Side-chain edits in a minibinder against a bacterial DUF4440 domain-containing protein

The target is a bacterial DUF4440 domain-containing protein: MDMKKVLDDFDAAYNEAFDRGDAAGCAAFFTEDVLLMAPGEPMTRGRKAFEDAYRSRMEASTGGTHSNALVEYGVDGDLAYQVGTFAISGSDSPEQGKFVNVLKRQADGTWKVAVSIFNGDRP

The starting minibinder is: SSKYIDAKVTFTDKDGKEKTGVTDNYEVQTPFALIVRYAAYNVENLIDDGMTDEEIIEKFEEQMEKVAEKKGMKADVEVKVKDR

Folding the sequences together gives this model.
């Protein structure tokens, strides 16, 4: 299995859903019980909480294009991690930052994010 | 920047029903509370050394007016800039 290609394809598909404002589509990349640690917010659990938070974030800003770059990754059986940078450009609220995801292999062979933490680079 | 936004925003729909978000009550996870906190976060990321408190407040007010307009609502914004 070429895990780099798997993660690159995963990230590209997520960015496409993000860029079209598809909250449910973005949420589908996450496990049902995902733990999300967004900057300035308490930890939340659950795909529905993720989707609701994503919608609110989109309503608080004026769109933009999401991109990312993979810095490091690893895989062991049904667990993987990725470390990367992200950027949101072309928005009233441009941002650059970094993230760590833990991914779990699903019964159907696909990968979903089970734990996600991110924050912007600004102090 | 040690500066941050302390705000209370009340959104009123065409029927007169109100929804409120505040920046300092993280226990509340309603859509409007999240919108207000994310907007504050977004504006705080734009702060640079040359910005006055008035300019920061104006940017936040502009964001809340845009949100309200998109939702067909009016926004009443009470906002201050504070230092940590």
């Amino acid at each position: 299995m070429d895990m780099k290609k798997v993660l690159d394809d995963f990230d590209a598909a997520y960015n496409e859903a993000f860029d079209r404002g598809d909250a449910a589509g973005c949420a589908a990349f996450f496990t049902e019980d995902v733990l999300l640690m967004a900057p300035g917010e308490p930890m939340t659990r659950g795909r529905k909480a993720f989707e609701d938070a994503y919608r609110s974030r989109m309503e608080a800003s004026t769109g933009g294009t999401h991109s990312n770059a993979l810095v490091e990754y690893g895989v062991d059986g049904d667990l993987a991690y990725q470390v990367g940078t992200f950027a949101i450009s072309g928005s009233d609220s441009p941002e650059q930052g970094k993230f760590v995801n833990v991914l779990k292999r699903q019964a159907d062979g696909t990968w979903k994010v089970a734990v996600s933490i991110f924050n912007g680079d600004r102090p | 920047s040690s500066k941050y936004i302390d705000a209370k925003v009340t959104f009123t729909d065409k029927d007169g029903k109100e929804k409120t978000g505040v920046t300092d009550n993280y226990e509340v996870q309603t859509p409007f509370a999240l919108i207000v906190r994310y907007a504050a976060y977004n504006v705080e990321n734009l702060i640079d050394d040359g910005m006055t408190d008035e300019e920061i407040i104006e940017k936040f007010e502009e964001q809340m007016e845009k949100v309200a307009e998109k939702k067909g609502m009016k926004a009443d914004v009470e906002v201050k800039v504070k230092d940590r």

All structures here are predictions, and every change in binding is a model's estimate from them, not a measurement.

The first design changes N to D at binder position 42, in the first helix, where the asparagine hydrogen-bonds to the backbone of target A60 and rests against target S93. The calculation strongly disfavors it, and the starting sequence remains the working design. No reliable binding arrangement emerges. Aspartate cannot donate a hydrogen bond as the amide does, and in this setting nothing appears to compensate.

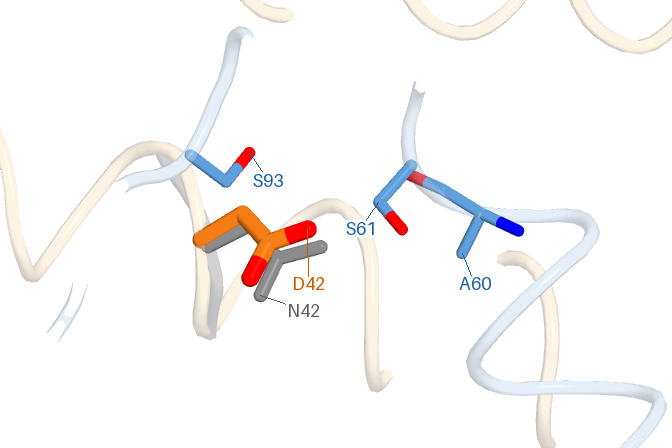
N to D at position 42, overlaid on the earlier pose, with the old side chain gray, the new one orange and target A60, S61 and S93 blue. Each close-up shows one of several predicted models, with close polar atoms joined by dashes; only those that persist from model to model count as bonds in the text.

The next edit, L to F at position 34, replaces a leucine lying against target S56. It is disfavored and dropped. The model cannot place the binder with certainty, perhaps because the ring fits poorly in the leucine's space.

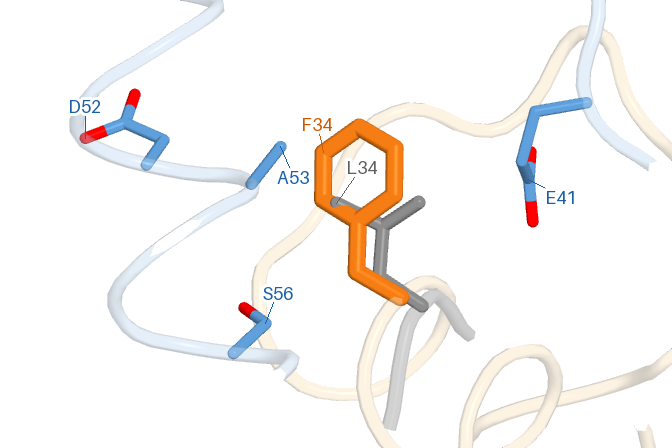
L to F at position 34, with target E41, D52, A53 and S56.

Changing E to K at position 61 reverses a second-helix charge that has no stable contact with the target. The calculation is indifferent, so the edit is not kept. The lysine also stays clear of the target, although binder N45 now meets target R122.

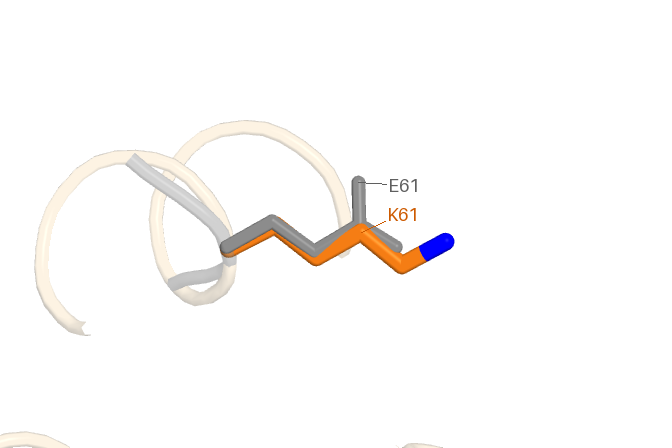
E to K at position 61, with no target residue nearby.

Another design combines L to M at position 34 with N to G at position 42, altering the residues that touch target S56, A60 and S93. The pair is disfavored and discarded. The complex becomes uncertain; glycine removes the amide and may loosen the helix, but its effect cannot be separated from the methionine's.

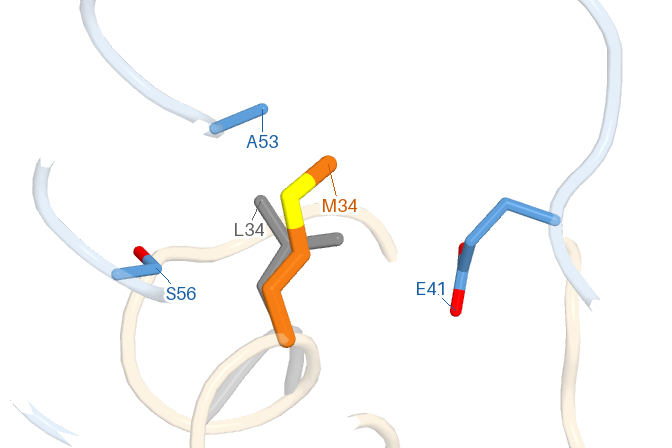
L to M at position 34, overlaid on the earlier pose, with target E41, A53 and S56.

Y to S at position 26 comes with R to H at position 37. The loop tyrosine lies against target P42, and the first-helix arginine forms a salt bridge with target E41. The calculation prefers the working design. The variant finds no dependable placement, plausibly because serine offers little packing surface, because histidine is short and mostly neutral, or both.

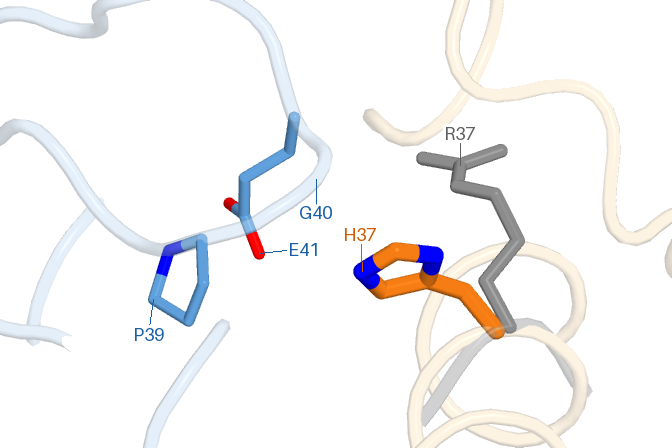
R to H at position 37, with target P39, G40 and E41.

Y to R at position 41 replaces a ring that contacts target P39 and E95 and hydrogen-bonds to the latter. The result is about even, and tyrosine stays. Arginine hydrogen-bonds to the backbone of target P39 instead, which may offset the lost contacts.

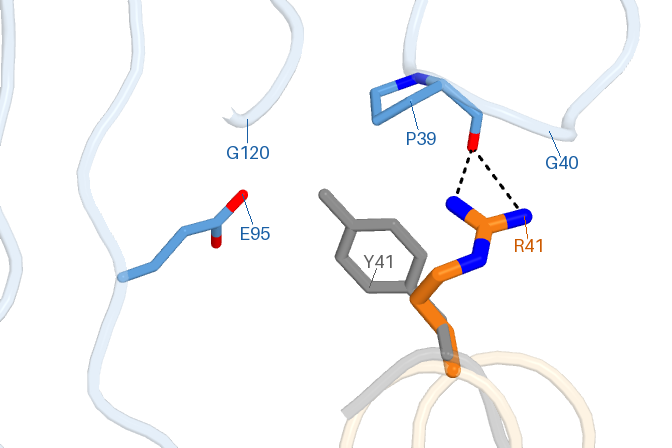
Y to R at position 41, with target P39, G40, E95 and G120.

In the second helix, Q to R at position 63 lengthens a side chain that only grazes target A60, D92 and S93. The calculation favors this design, which becomes the working design. Arginine lies along target D92, forms a salt bridge with it, and hydrogen-bonds to its backbone and to target S93. Its reach and charge likely suit this acidic loop. Elsewhere, binder N42 gains a hydrogen bond to target S93 and binder N45 meets target R122, while binder K66 loses its bridge to target D92 and binder Y38 leaves target E41.

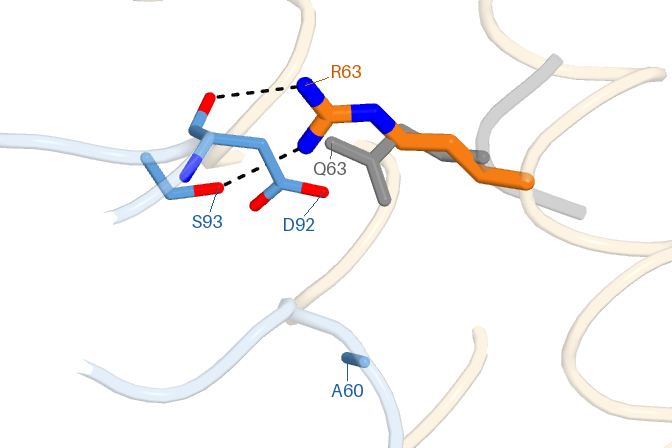
Q to R at position 63, with target A60, D92 and S93.

The following design pairs K to R at position 8, a strand site away from the interface, with N to D at position 42, whose amide now bonds to target A60 and S93. It is disfavored, and neither edit is kept. Binder R8 makes no lasting contact, and binder D42 touches target S93 without the amide's hydrogen bonds. Binder R63 shifts its backbone bond from target D92 to A60. The lost bonds may outweigh new packing by binder I35 and L46, though neither edit is tested alone here.

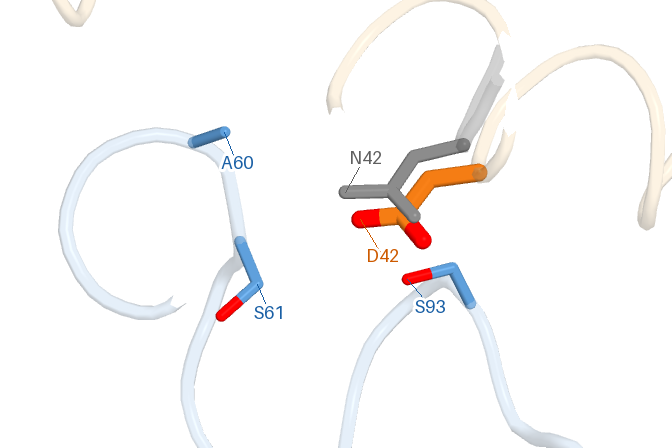
N to D at position 42, with target A60, S61 and S93.

Y to I at position 26, beside target P42, is then combined with N to D at position 42, again replacing the amide bonded to target A60 and S93. This combination is favored, and both edits join R63 in the working design. Isoleucine keeps the proline contact, while aspartate touches target S93 and forms a salt bridge with target R57. Binder L46 also reaches target S93, although binder R63 loses some contact with target D92. A positive partner may be what makes aspartate acceptable here, but neither edit can take sole credit.

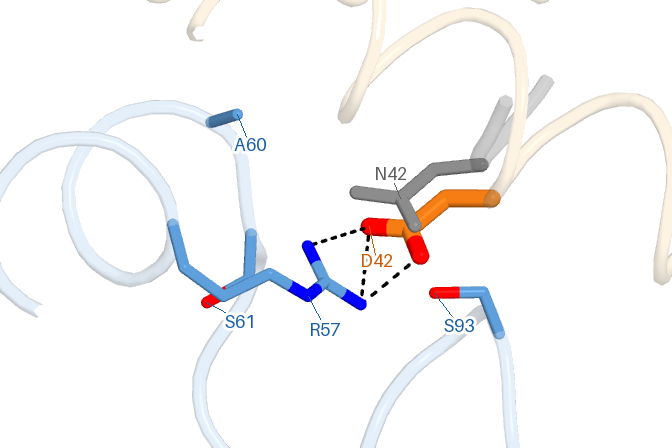
N to D at position 42, with target R57, A60, S61 and S93.

I to Q at position 57 alters a second-helix residue that does not engage the target. Predicted binding is essentially unchanged, and isoleucine is retained. Glutamine likewise finds no partner across the interface.

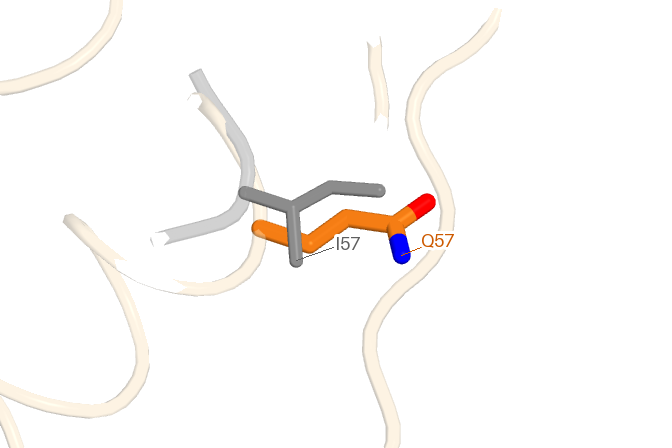
I to Q at position 57, with no target residue nearby.

R to K at position 37 preserves the charge of the residue bridging to target E41. The calculation strongly disfavors it, so arginine remains. Lysine holds no steady contact, and binder Y38 takes up target E41 instead. Charge alone seems insufficient; the bridge probably needs arginine's longer reach and broad hydrogen-bonding head.

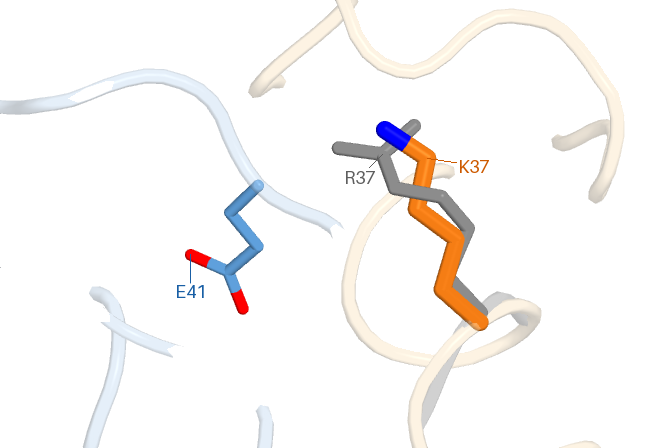
R to K at position 37, with target E41.

L to K at position 46 puts a charge where leucine rests on target S93. This design is heavily disfavored and set aside. Lysine hydrogen-bonds to target T62 and binder Y38 gains contacts, but binder Q29 and R37 lose their polar links to target E41, as does binder Y41 to target E95. The new bond may come at the price of shifting the wider interface.

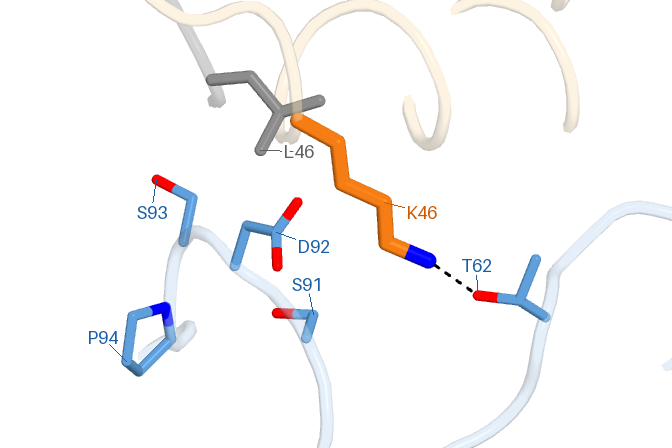
L to K at position 46, with target T62, S91, D92, S93 and P94.

I to Y at position 26 restores the original residue beside target P42, while I to L at position 35 reshapes a side chain lying on target S56 and E59. The calculation comes down strongly against the pair, and both isoleucines stay. The new residues merely brush the target, suggesting that isoleucine's shape fits better at one or both sites.

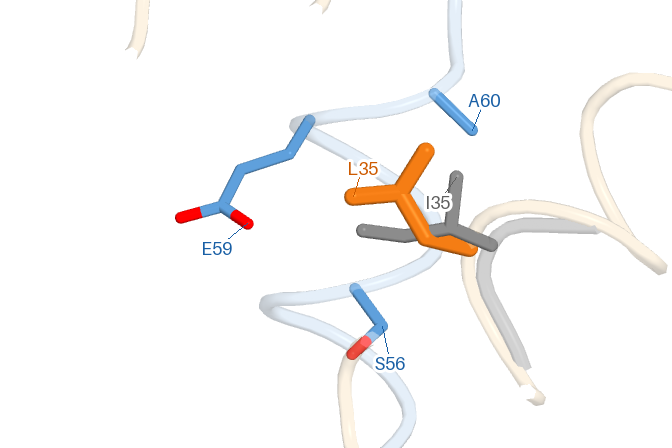
I to L at position 35, with target S56, E59 and A60.

V to I at position 43 enlarges a first-helix residue with no persistent target contact. The edit is favored and enters the working design. Isoleucine makes no such contact either, so the interface does not explain the gain; better packing within the binder is one possibility.

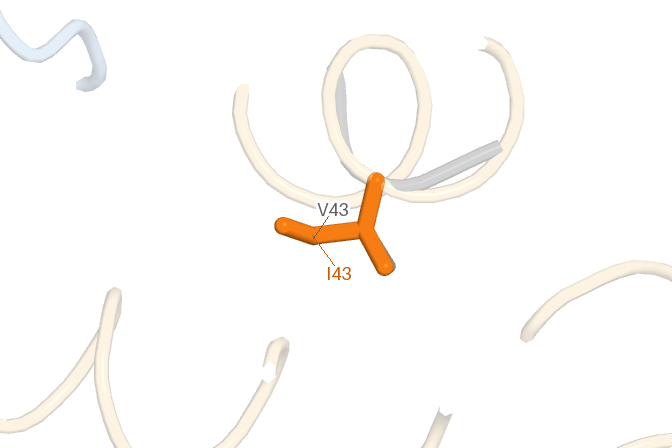
V to I at position 43, with no target residue nearby.

Q to H at position 29 replaces a loop glutamine that hydrogen-bonds to target E41 and sits against target P42. The calculation disfavors the change, and it is dropped. Histidine only skims target E41, P42 and T44, probably because its ring cannot reproduce the flexible amide's geometry. A new bond from binder K70 to the backbone of target S61 apparently does not compensate.

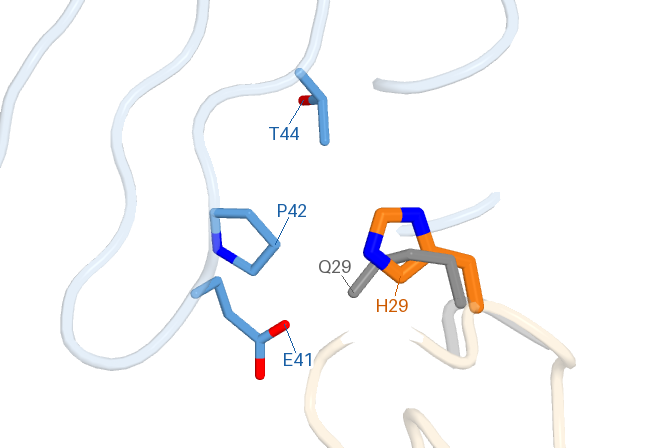
Q to H at position 29, with target E41, P42 and T44.

Y to Q at position 38 removes a ring lying across target S56 and R57. This design is disfavored, leaving tyrosine in place. Glutamine touches target R57 and A60, but the bridge from binder D42 to target R57 disappears, along with the backbone bond from binder P31 to target S56. The ring may help hold this target helix in register with its partners.

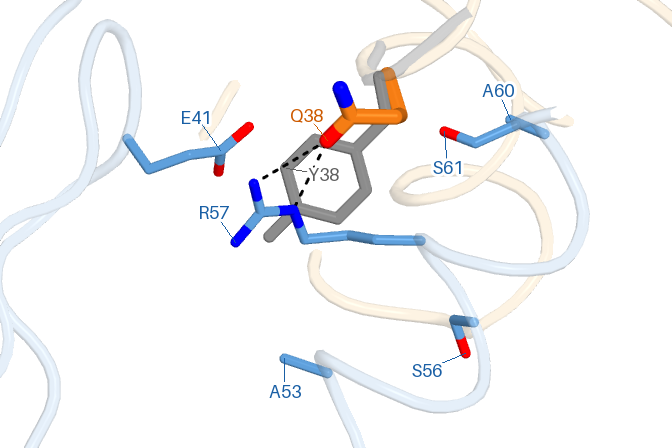
Y to Q at position 38, with target E41, A53, S56, R57, A60 and S61.

The best design overall carries Y to I at position 26, N to D at position 42, V to I at position 43 and Q to R at position 63. The calculation strongly favors it over the start and predicts its interface with confidence.

Its sequence is: SSKYIDAKVTFTDKDGKEKTGVTDNIEVQTPFALIVRYAAYDIENLIDDGMTDEEIIEKFEERMEKVAEKKGMKADVEVKVKDR

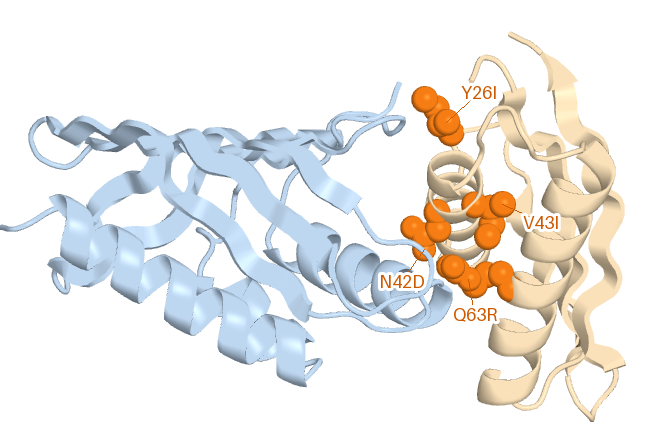
The final complex, with the target pale blue, the binder pale orange and side chains that differ from the start as orange spheres.

The predictions favor a binder whose first helix carries most of the interface, with leucine at 34, isoleucine at 35 and tyrosine at 38 against the target helix from S56 to A60. The target's E41 and P42 loop is best served by arginine at binder position 37, glutamine at 29 and a hydrophobic side chain at 26. The target's D92 and S93 loop suits arginine at binder position 63 and leucine at 46. Binder position 41 accepts tyrosine or arginine, and position 43 prefers isoleucine to valine. Aspartate at 42 is favored only alongside isoleucine at 26, in designs where it reaches target R57. The calculations argue against shortening the binder's arginine at 37, placing a ring at 29 or 34, removing the ring at 38, or introducing lysine at 46.